# Designing a minibinder against a DUF2505 protein

The target is a DUF2505 domain-containing protein from Nocardioidaceae.

Target sequence: MSRRIKHELTYDAPLAAVAAMLGDPAFREEVCERQHVLRQTVSVTPAGAGKEVVVDQVQAATGIPSFAKKFVGDEINIVQKEIWTDAERGDIYVTIPGKPGDMKGTVRLEESGGRTTETVSLEIKVGIPLVGGKIEGLIGDLLLKALQRENEVGRDYLSR

Starting binder sequence: SFELFIEILEDLIKRVKEEGNDPLARLFEKLLRALENGGDDDEFEEIFDELKEEAKKSGSKDFADLEFVYAVAMLAHRLR

Co-folded model of the target and the binder:
Amino acid sequence: MSRRIKHELTYDAPLAAVAAMLGDPAFREEVCERQHVLRQTVSVTPAGAGKEVVVDQVQAATGIPSFAKKFVGDEINIVQKEIWTDAERGDIYVTIPGKPGDMKGTVRLEESGGRTTETVSLEIKVGIPLVGGKIEGLIGDLLLKALQRENEVGRDYLSR
Amino acid sequence: SFELFIEILEDLIKRVKEEGNDPLARLFEKLLRALENGGDDDEFEEIFDELKEEAKKSGSKDFADLEFVYAVAMLAHRLR
Repeated sequence: MSRRIKHELTYDAPLAAVAAMLGDPAFREEVCERQHVLRQTVSVTPAGAGKEVVVDQVQAATGIPSFAKKFVGDEINIVQKEIWTDAERGDIYVTIPGKPGDMKGTVRLEESGGRTTETVSLEIKVGIPLVGGKIEGLIGDLLLKALQRENEVGRDYLSR
Repeated sequence: SFELFIEILEDLIKRVKEEGNDPLARLFEKLLRALENGGDDDEFEEIFDELKEEAKKSGSKDFADLEFVYAVAMLAHRLR
């Protein structure tokens, strides 16, 4: 069983500008900073007509009661890899290293009327017997919120 | 949310009972009651220490799954 999400990020900018933003490590770092990560490593590597983007982030489990810090840990590592075959199309893979959650899917850019829509489609699988479906729901909500924040950062970035 | 975490904990208790690990199931139930009744930090710390030791002794992944669920739930709560 799995959960699927689809979200459109919209930008008042041409496709080339959005694609350049998505290939700018500074943009990726700004997105992480908006989400208050403890640290991140962003890598963007040209690959033919496209690129490979890796965002390796560590998020704080801020708000964890003091009693829980001993056993849950203060940090969650999230690794997102994007393989763009060209400026408009990519595949997305998101993992939580050492944990039973996998997310994968696609990203597409489409321009109309000088505006660009980025469509992200992800399938979420958590291989935990009995409870995986509910956890997939939580992860879906997290991803939607993260994409909404990314859209805000991108609109700001493109307005400068 | 907190409510979804409670539901998942109840499902994990069911799973642990089906596995036949009654000592671990009782500790998960103790955690559930402490969450519902508003236990203090010392009580939770003791329960989590016991859960970790019991899961380690039996080779069970149930506590590791609980840790993952808790981390996801806290991130989901924080991002709201």

Every structure here, like every gain, loss or lack of effect, is computed rather than measured.

## The binder's helices 4 and 3

Problem: What does V72H, in the binder's helix 4, do to the starting design?

Solution: It is predicted to be damaging, so valine stays. Neither version can be placed reliably on the target, which leaves no contacts to explain the difference.

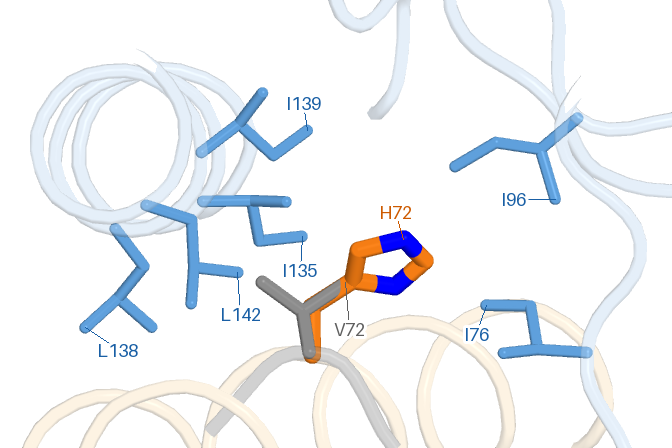
Binder V72H near target I76, I96, I135 and I139, with the old side chain gray, the new one orange and target residues blue. These views use one predicted model apiece and draw its polar contacts as dashes; the text counts only contacts that most of the models share.

Problem: How does the starting design respond to L79N, near the end of helix 4?

Solution: The substitution is expected to help, and this becomes the working design. The binder now has a credible placement, with N79 resting against target L142 and hydrogen bonding to target R149. An amide may suit this partly polar site better than leucine does.

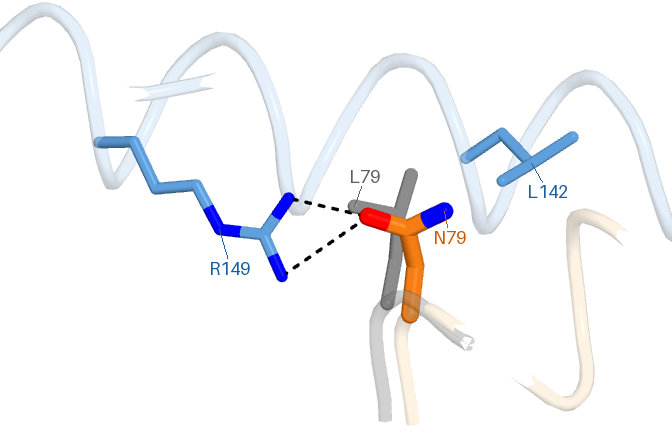
Binder L79N beside target L142 and R149.

Problem: What follows when F48R replaces a ring with a charged side chain in helix 3?

Solution: It is predicted to be advantageous and is carried forward. F48 lies against target F67 and F71, whereas R48 meets target K70 and F71 and hydrogen bonds to the K70 backbone. Arginine's reach and polar tip probably suit that spot. Elsewhere, binder F2 and F5 gain target F67, while binder L4 and I8 lose target K134.

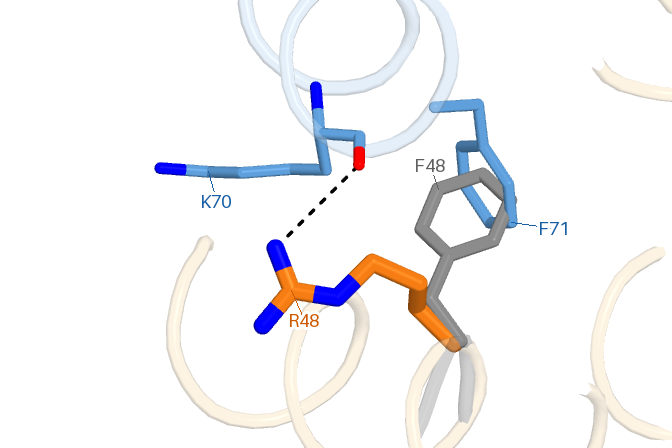
Binder F48R with target K70 and F71, the old binder laid onto the new pose.

Problem: What is the effect of shortening a helix 4 side chain with M74V?

Solution: This is expected to help, and V74 joins the working design. Valine keeps methionine's contacts with target A61, I64 and I76 and adds target V72. Binder L75, A76 and R78 also pick up target Q59, L138 and Q35, respectively, suggesting that a compact side chain lets the helix settle closer.

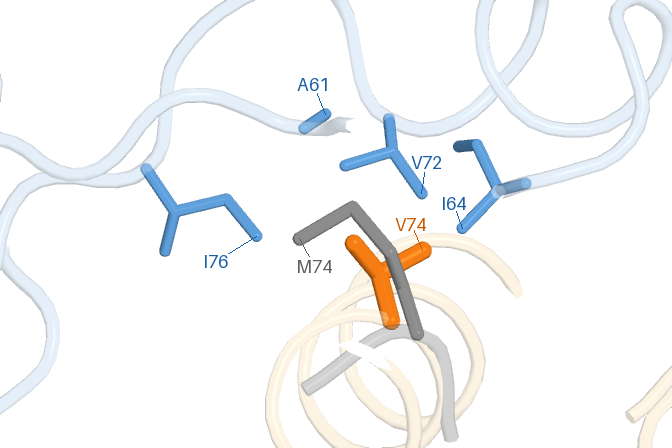
Binder M74V among target A61, I64, V72 and I76.

## Helices 1 and 4 along the target's nonpolar surface

Problem: Does reversing a charge in helix 1 with E18R matter?

Solution: It is predicted to be tolerated, with no clear gain, so E18 stays. Either residue only grazes target L130, which may be why the charge matters little.

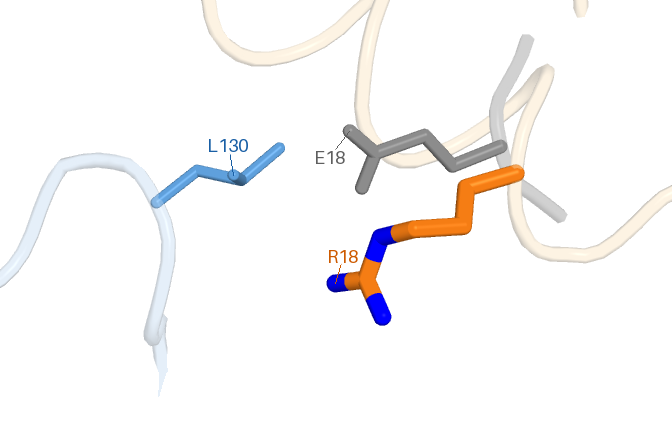
Binder E18R near target L130.

Problem: How does V69I+L75M, a pair of nonpolar swaps in helix 4, fare?

Solution: The pair is expected to hurt and is dropped. I69 adds target I128 to valine's contacts, but M75 loses leucine's hold on target Q59 and I78. Binder V74, A76 and R78 lose contacts too. The end of the helix may fit less well, though neither substitution is tested alone.

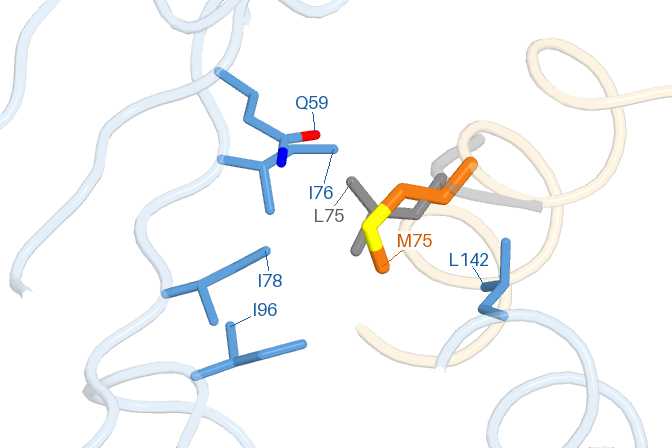
Binder L75M with target Q59, I76, I78, I96 and L142.

Problem: What happens when Y70M puts a flexible chain in place of a ring in helix 4?

Solution: It is predicted to be damaging, and tyrosine stays. Both residues touch target F67 and F71, so the direct partners do not explain the result. A ring may fit those aromatic neighbors better, and contacts elsewhere shift in both directions.

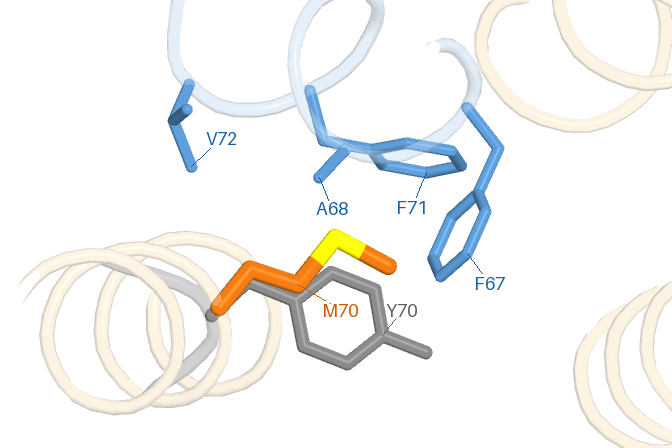
Binder Y70M beside target F67, A68, F71 and V72.

Problem: What comes of L12Y+A71G, which enlarges a residue in helix 1 and shrinks one in helix 4?

Solution: This design is expected to hurt badly and is set aside. Y12 meets target V131 more fully than leucine does, but G71 retains little of alanine's contact with target V72, and binder L75 loses target Q59 and I78. Glycine may loosen the helix, or tyrosine may crowd its surroundings.

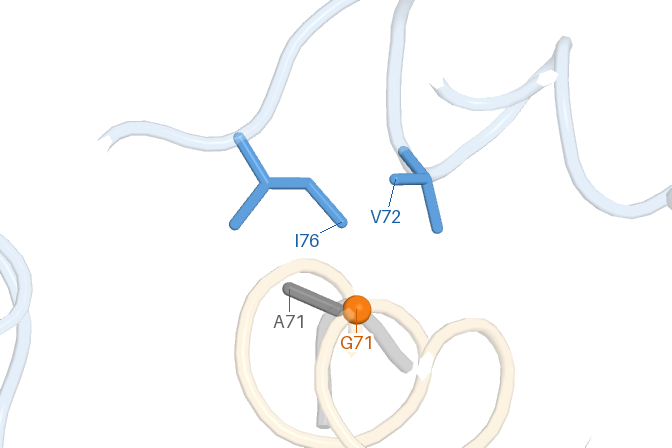
Binder A71G near target V72 and I76.

Problem: How does the working design take L4Q+L51F, in helices 1 and 3?

Solution: The pair is predicted to be very damaging, so both leucines stay. L4 rests on target L138, which Q4 hardly reaches, and F51 loses leucine's faint contact with target F71. Weaker nonpolar packing may contribute, but this design cannot separate the two effects.

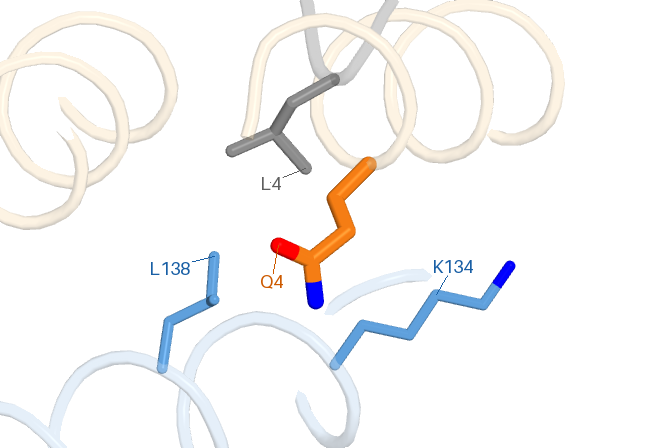
Binder L4Q near target K134 and L138.

Problem: What does R15W+A76M, adding nonpolar bulk to helices 1 and 4, do?

Solution: It is expected to hurt a great deal and is not kept. R15 touches target P129 and L130, while W15 keeps only L130. M76 extends from alanine's partner, target L138, to target L142, which binder N79 then loses. Methionine may displace its neighbor, although the tryptophan could also be responsible.

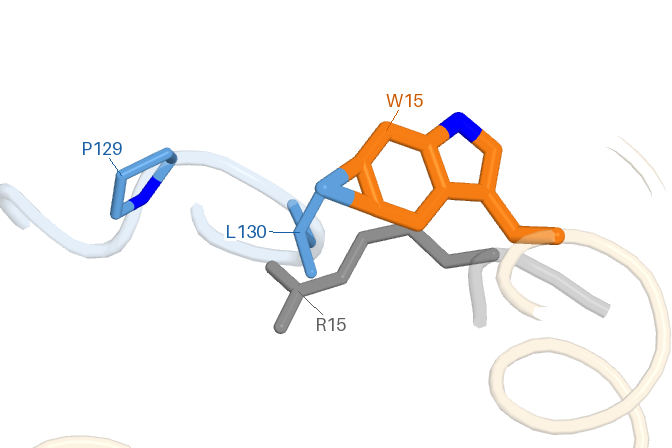
Binder R15W with target P129 and L130, the old binder laid onto the new pose.

Problem: And what of I8L+D65Y, in the same two helices?

Solution: The pair is predicted to be advantageous, and both enter the working design. L8 keeps isoleucine's contact with target I135 and adds K134 and L138. Where D65 meets only target I128, Y65 also covers V126 and L130, and binder F68 gains target I139. A ring plausibly suits this greasy loop better than a carboxylate, but the credit belongs to the pair.

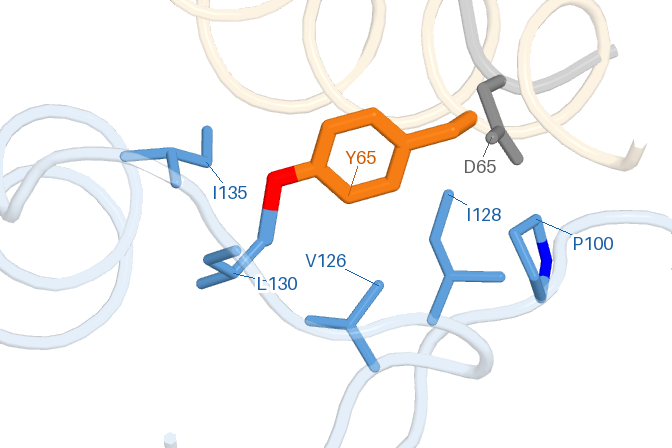
Binder D65Y with target P100, V126, I128, L130 and I135.

## Around target F67, K70 and F71

Problem: What is the result of F44L+E45I, at neighboring positions in helix 3?

Solution: Together they are expected to hurt, and neither is kept. Position 44 trades target F67 for K70, while I45 still touches K70 but cannot form glutamate's salt bridge. Binder D41 also loses its hydrogen bond to target S66. Either substitution could be the cause.

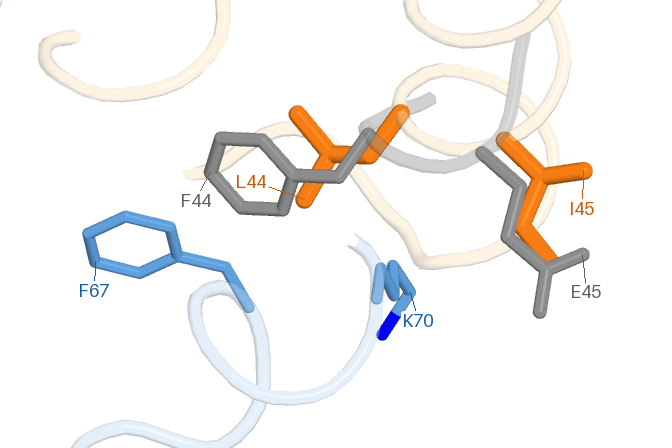
Binder F44L+E45I beside target F67 and K70.

Problem: What does E45I do alone?

Solution: It is predicted to be tolerated, about level with the working design, which keeps E45. Contact with target K70 survives without the salt bridge, so that bridge seems dispensable. This points to F44L, alone or in combination, as the trouble in the previous design.

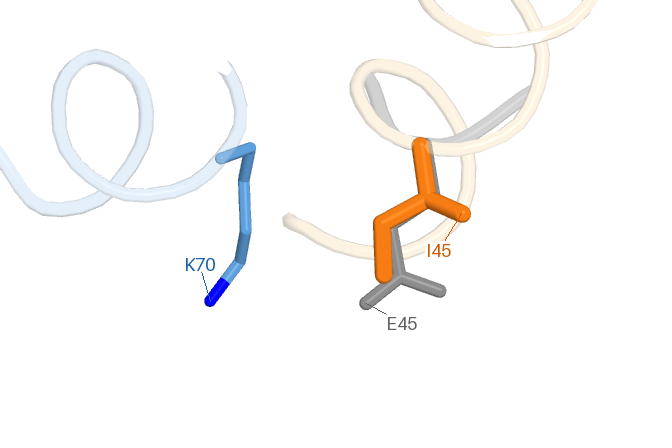
Binder E45I beside target K70.

Problem: How does L4Q+F5D, making the start of helix 1 more polar, turn out?

Solution: It is predicted to be severely damaging and is discarded. In the working design, L4 lies against target K134 and L138, and F5 against target P65, F67 and A68. The variant has no reliable placement at all. Burying aspartate on that nonpolar patch is probably costly, though its effect is not isolated.

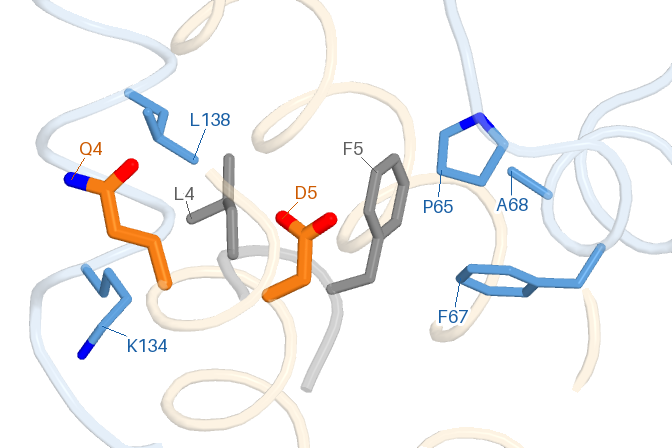
Binder L4Q+F5D, laid onto the earlier design's pose, with target P65, F67, A68, K134 and L138.

Problem: What does Y70M do in helix 4 now that the binder carries L8 and Y65?

Solution: Again it is expected to hurt, and Y70 remains. Tyrosine here touches target F71, while methionine reaches target F67 and V72 as well. In both backgrounds binder F5 loses target A68, hinting that the ring supports nearby packing. Touching more residues need not mean fitting better.

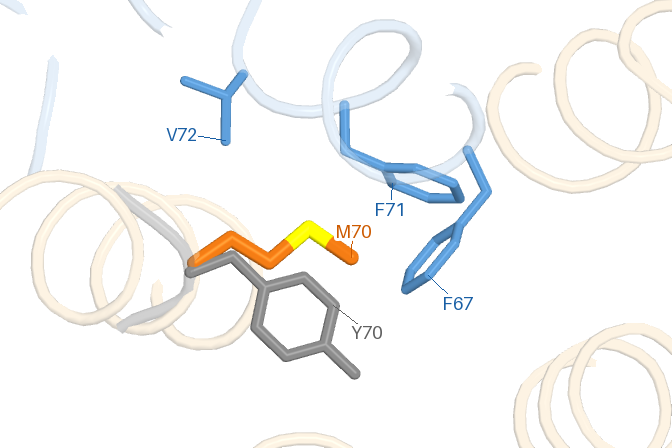
Binder Y70M with target F67, F71 and V72.

Problem: How does L51F, in helix 3, fare by itself?

Solution: It is predicted to be highly damaging, so leucine is retained. F51 makes fuller contact with target F71, but binder Y70 loses that same partner. Binder D41 also loses its salt bridge to target K70, and binder Y65 leaves target V126. The larger ring may push its neighbors out of place.

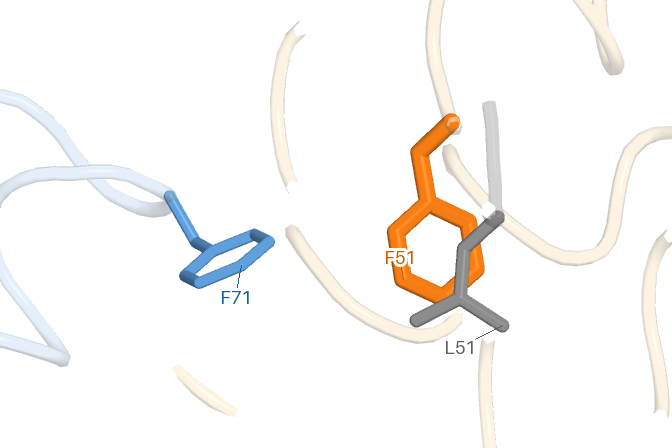
Binder L51F beside target F71.

Problem: What follows from F5I+F68K, which replaces rings in helices 1 and 4?

Solution: The pair is expected to hurt greatly and is rejected. F5 normally covers the patch around target F67, and F68 sits among target I96, K99, P100, G101, V126 and I139. With both changed, the model finds no dependable binding arrangement. Lysine likely suits that mostly nonpolar pocket poorly, but F5I may share the blame.

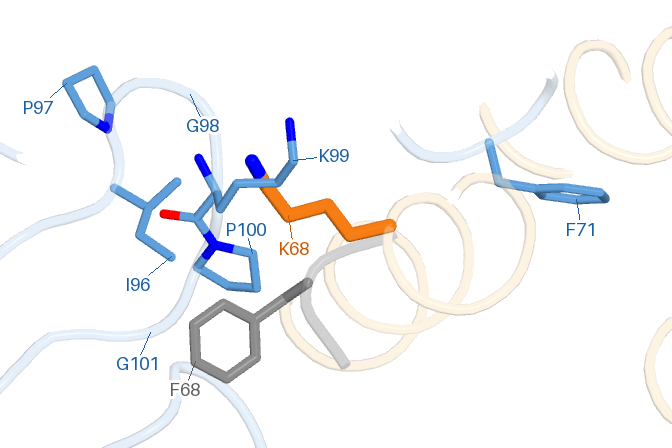
Binder F68K, laid onto the earlier design's pose, with target F71 and I96 through G101.

Problem: What happens when R48T puts a short polar side chain in helix 3?

Solution: It is predicted to be strongly damaging, and arginine stays. T48 still touches target F71 but loses both the packing and the backbone hydrogen bond with target K70. Binder D41 loses its salt bridge to K70 too. Comparing phenylalanine, threonine and arginine suggests that this position needs length and a hydrogen bond donor together.

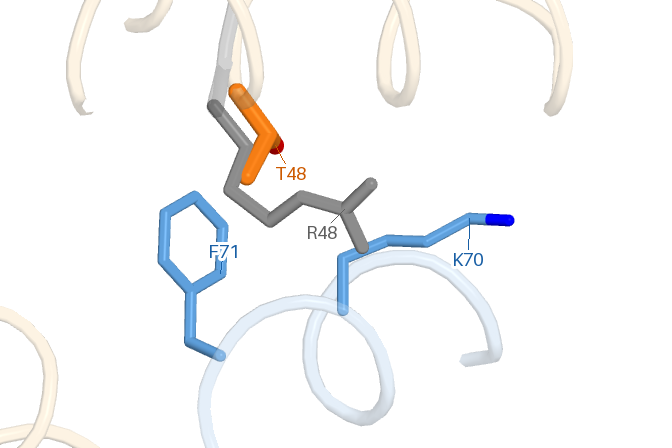
Binder R48T with target K70 and F71.

## The whole interface

The best design carries I8L+F48R+D65Y+M74V+L79N. It is predicted to be far better than the start, with a confidently modelled interface.

Final binder sequence: SFELFIELLEDLIKRVKEEGNDPLARLFEKLLRALENGGDDDEFEEIRDELKEEAKKSGSKDFAYLEFVYAVAVLAHRNR

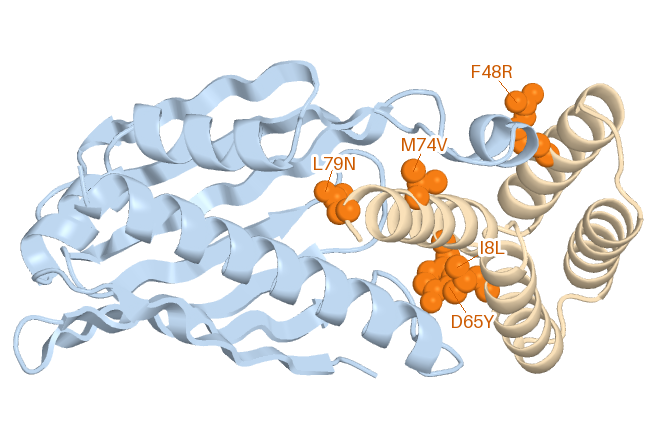
The final complex, with the target pale blue, the binder pale orange and side chains that differ from the start as orange spheres.

The predictions favor a binder whose helix 4 lays well-sized nonpolar side chains along the target. Binder F68 fills the pocket by target I96 and V126, Y65 covers the loop around target I128, compact V74 fits by target I64, and L75 meets target I76 and I78. The helix end is polar: in the final model, binder R78 hydrogen bonds to the target backbone, and N79 to target Q59.

Around target F67 and F71, the predictions favor rings at binder position 70 and probably at 5 and 44, with arginine at 48 reaching the backbone of target K70. In helix 1, leucines at 4 and 8 meet target K134 and L138, and R15 reaches target P129, though the evidence for these comes from paired substitutions. Binder positions 18 and 45 each tolerate the one alternative tried.

The changes to avoid are added bulk at binder position 51, a short side chain at 48 and methionine at 70. Paired substitutions also argue against charges at 5 or 68 and glycine at 71. Throughout, a new contact tends to be favored only when the packing around it is largely preserved.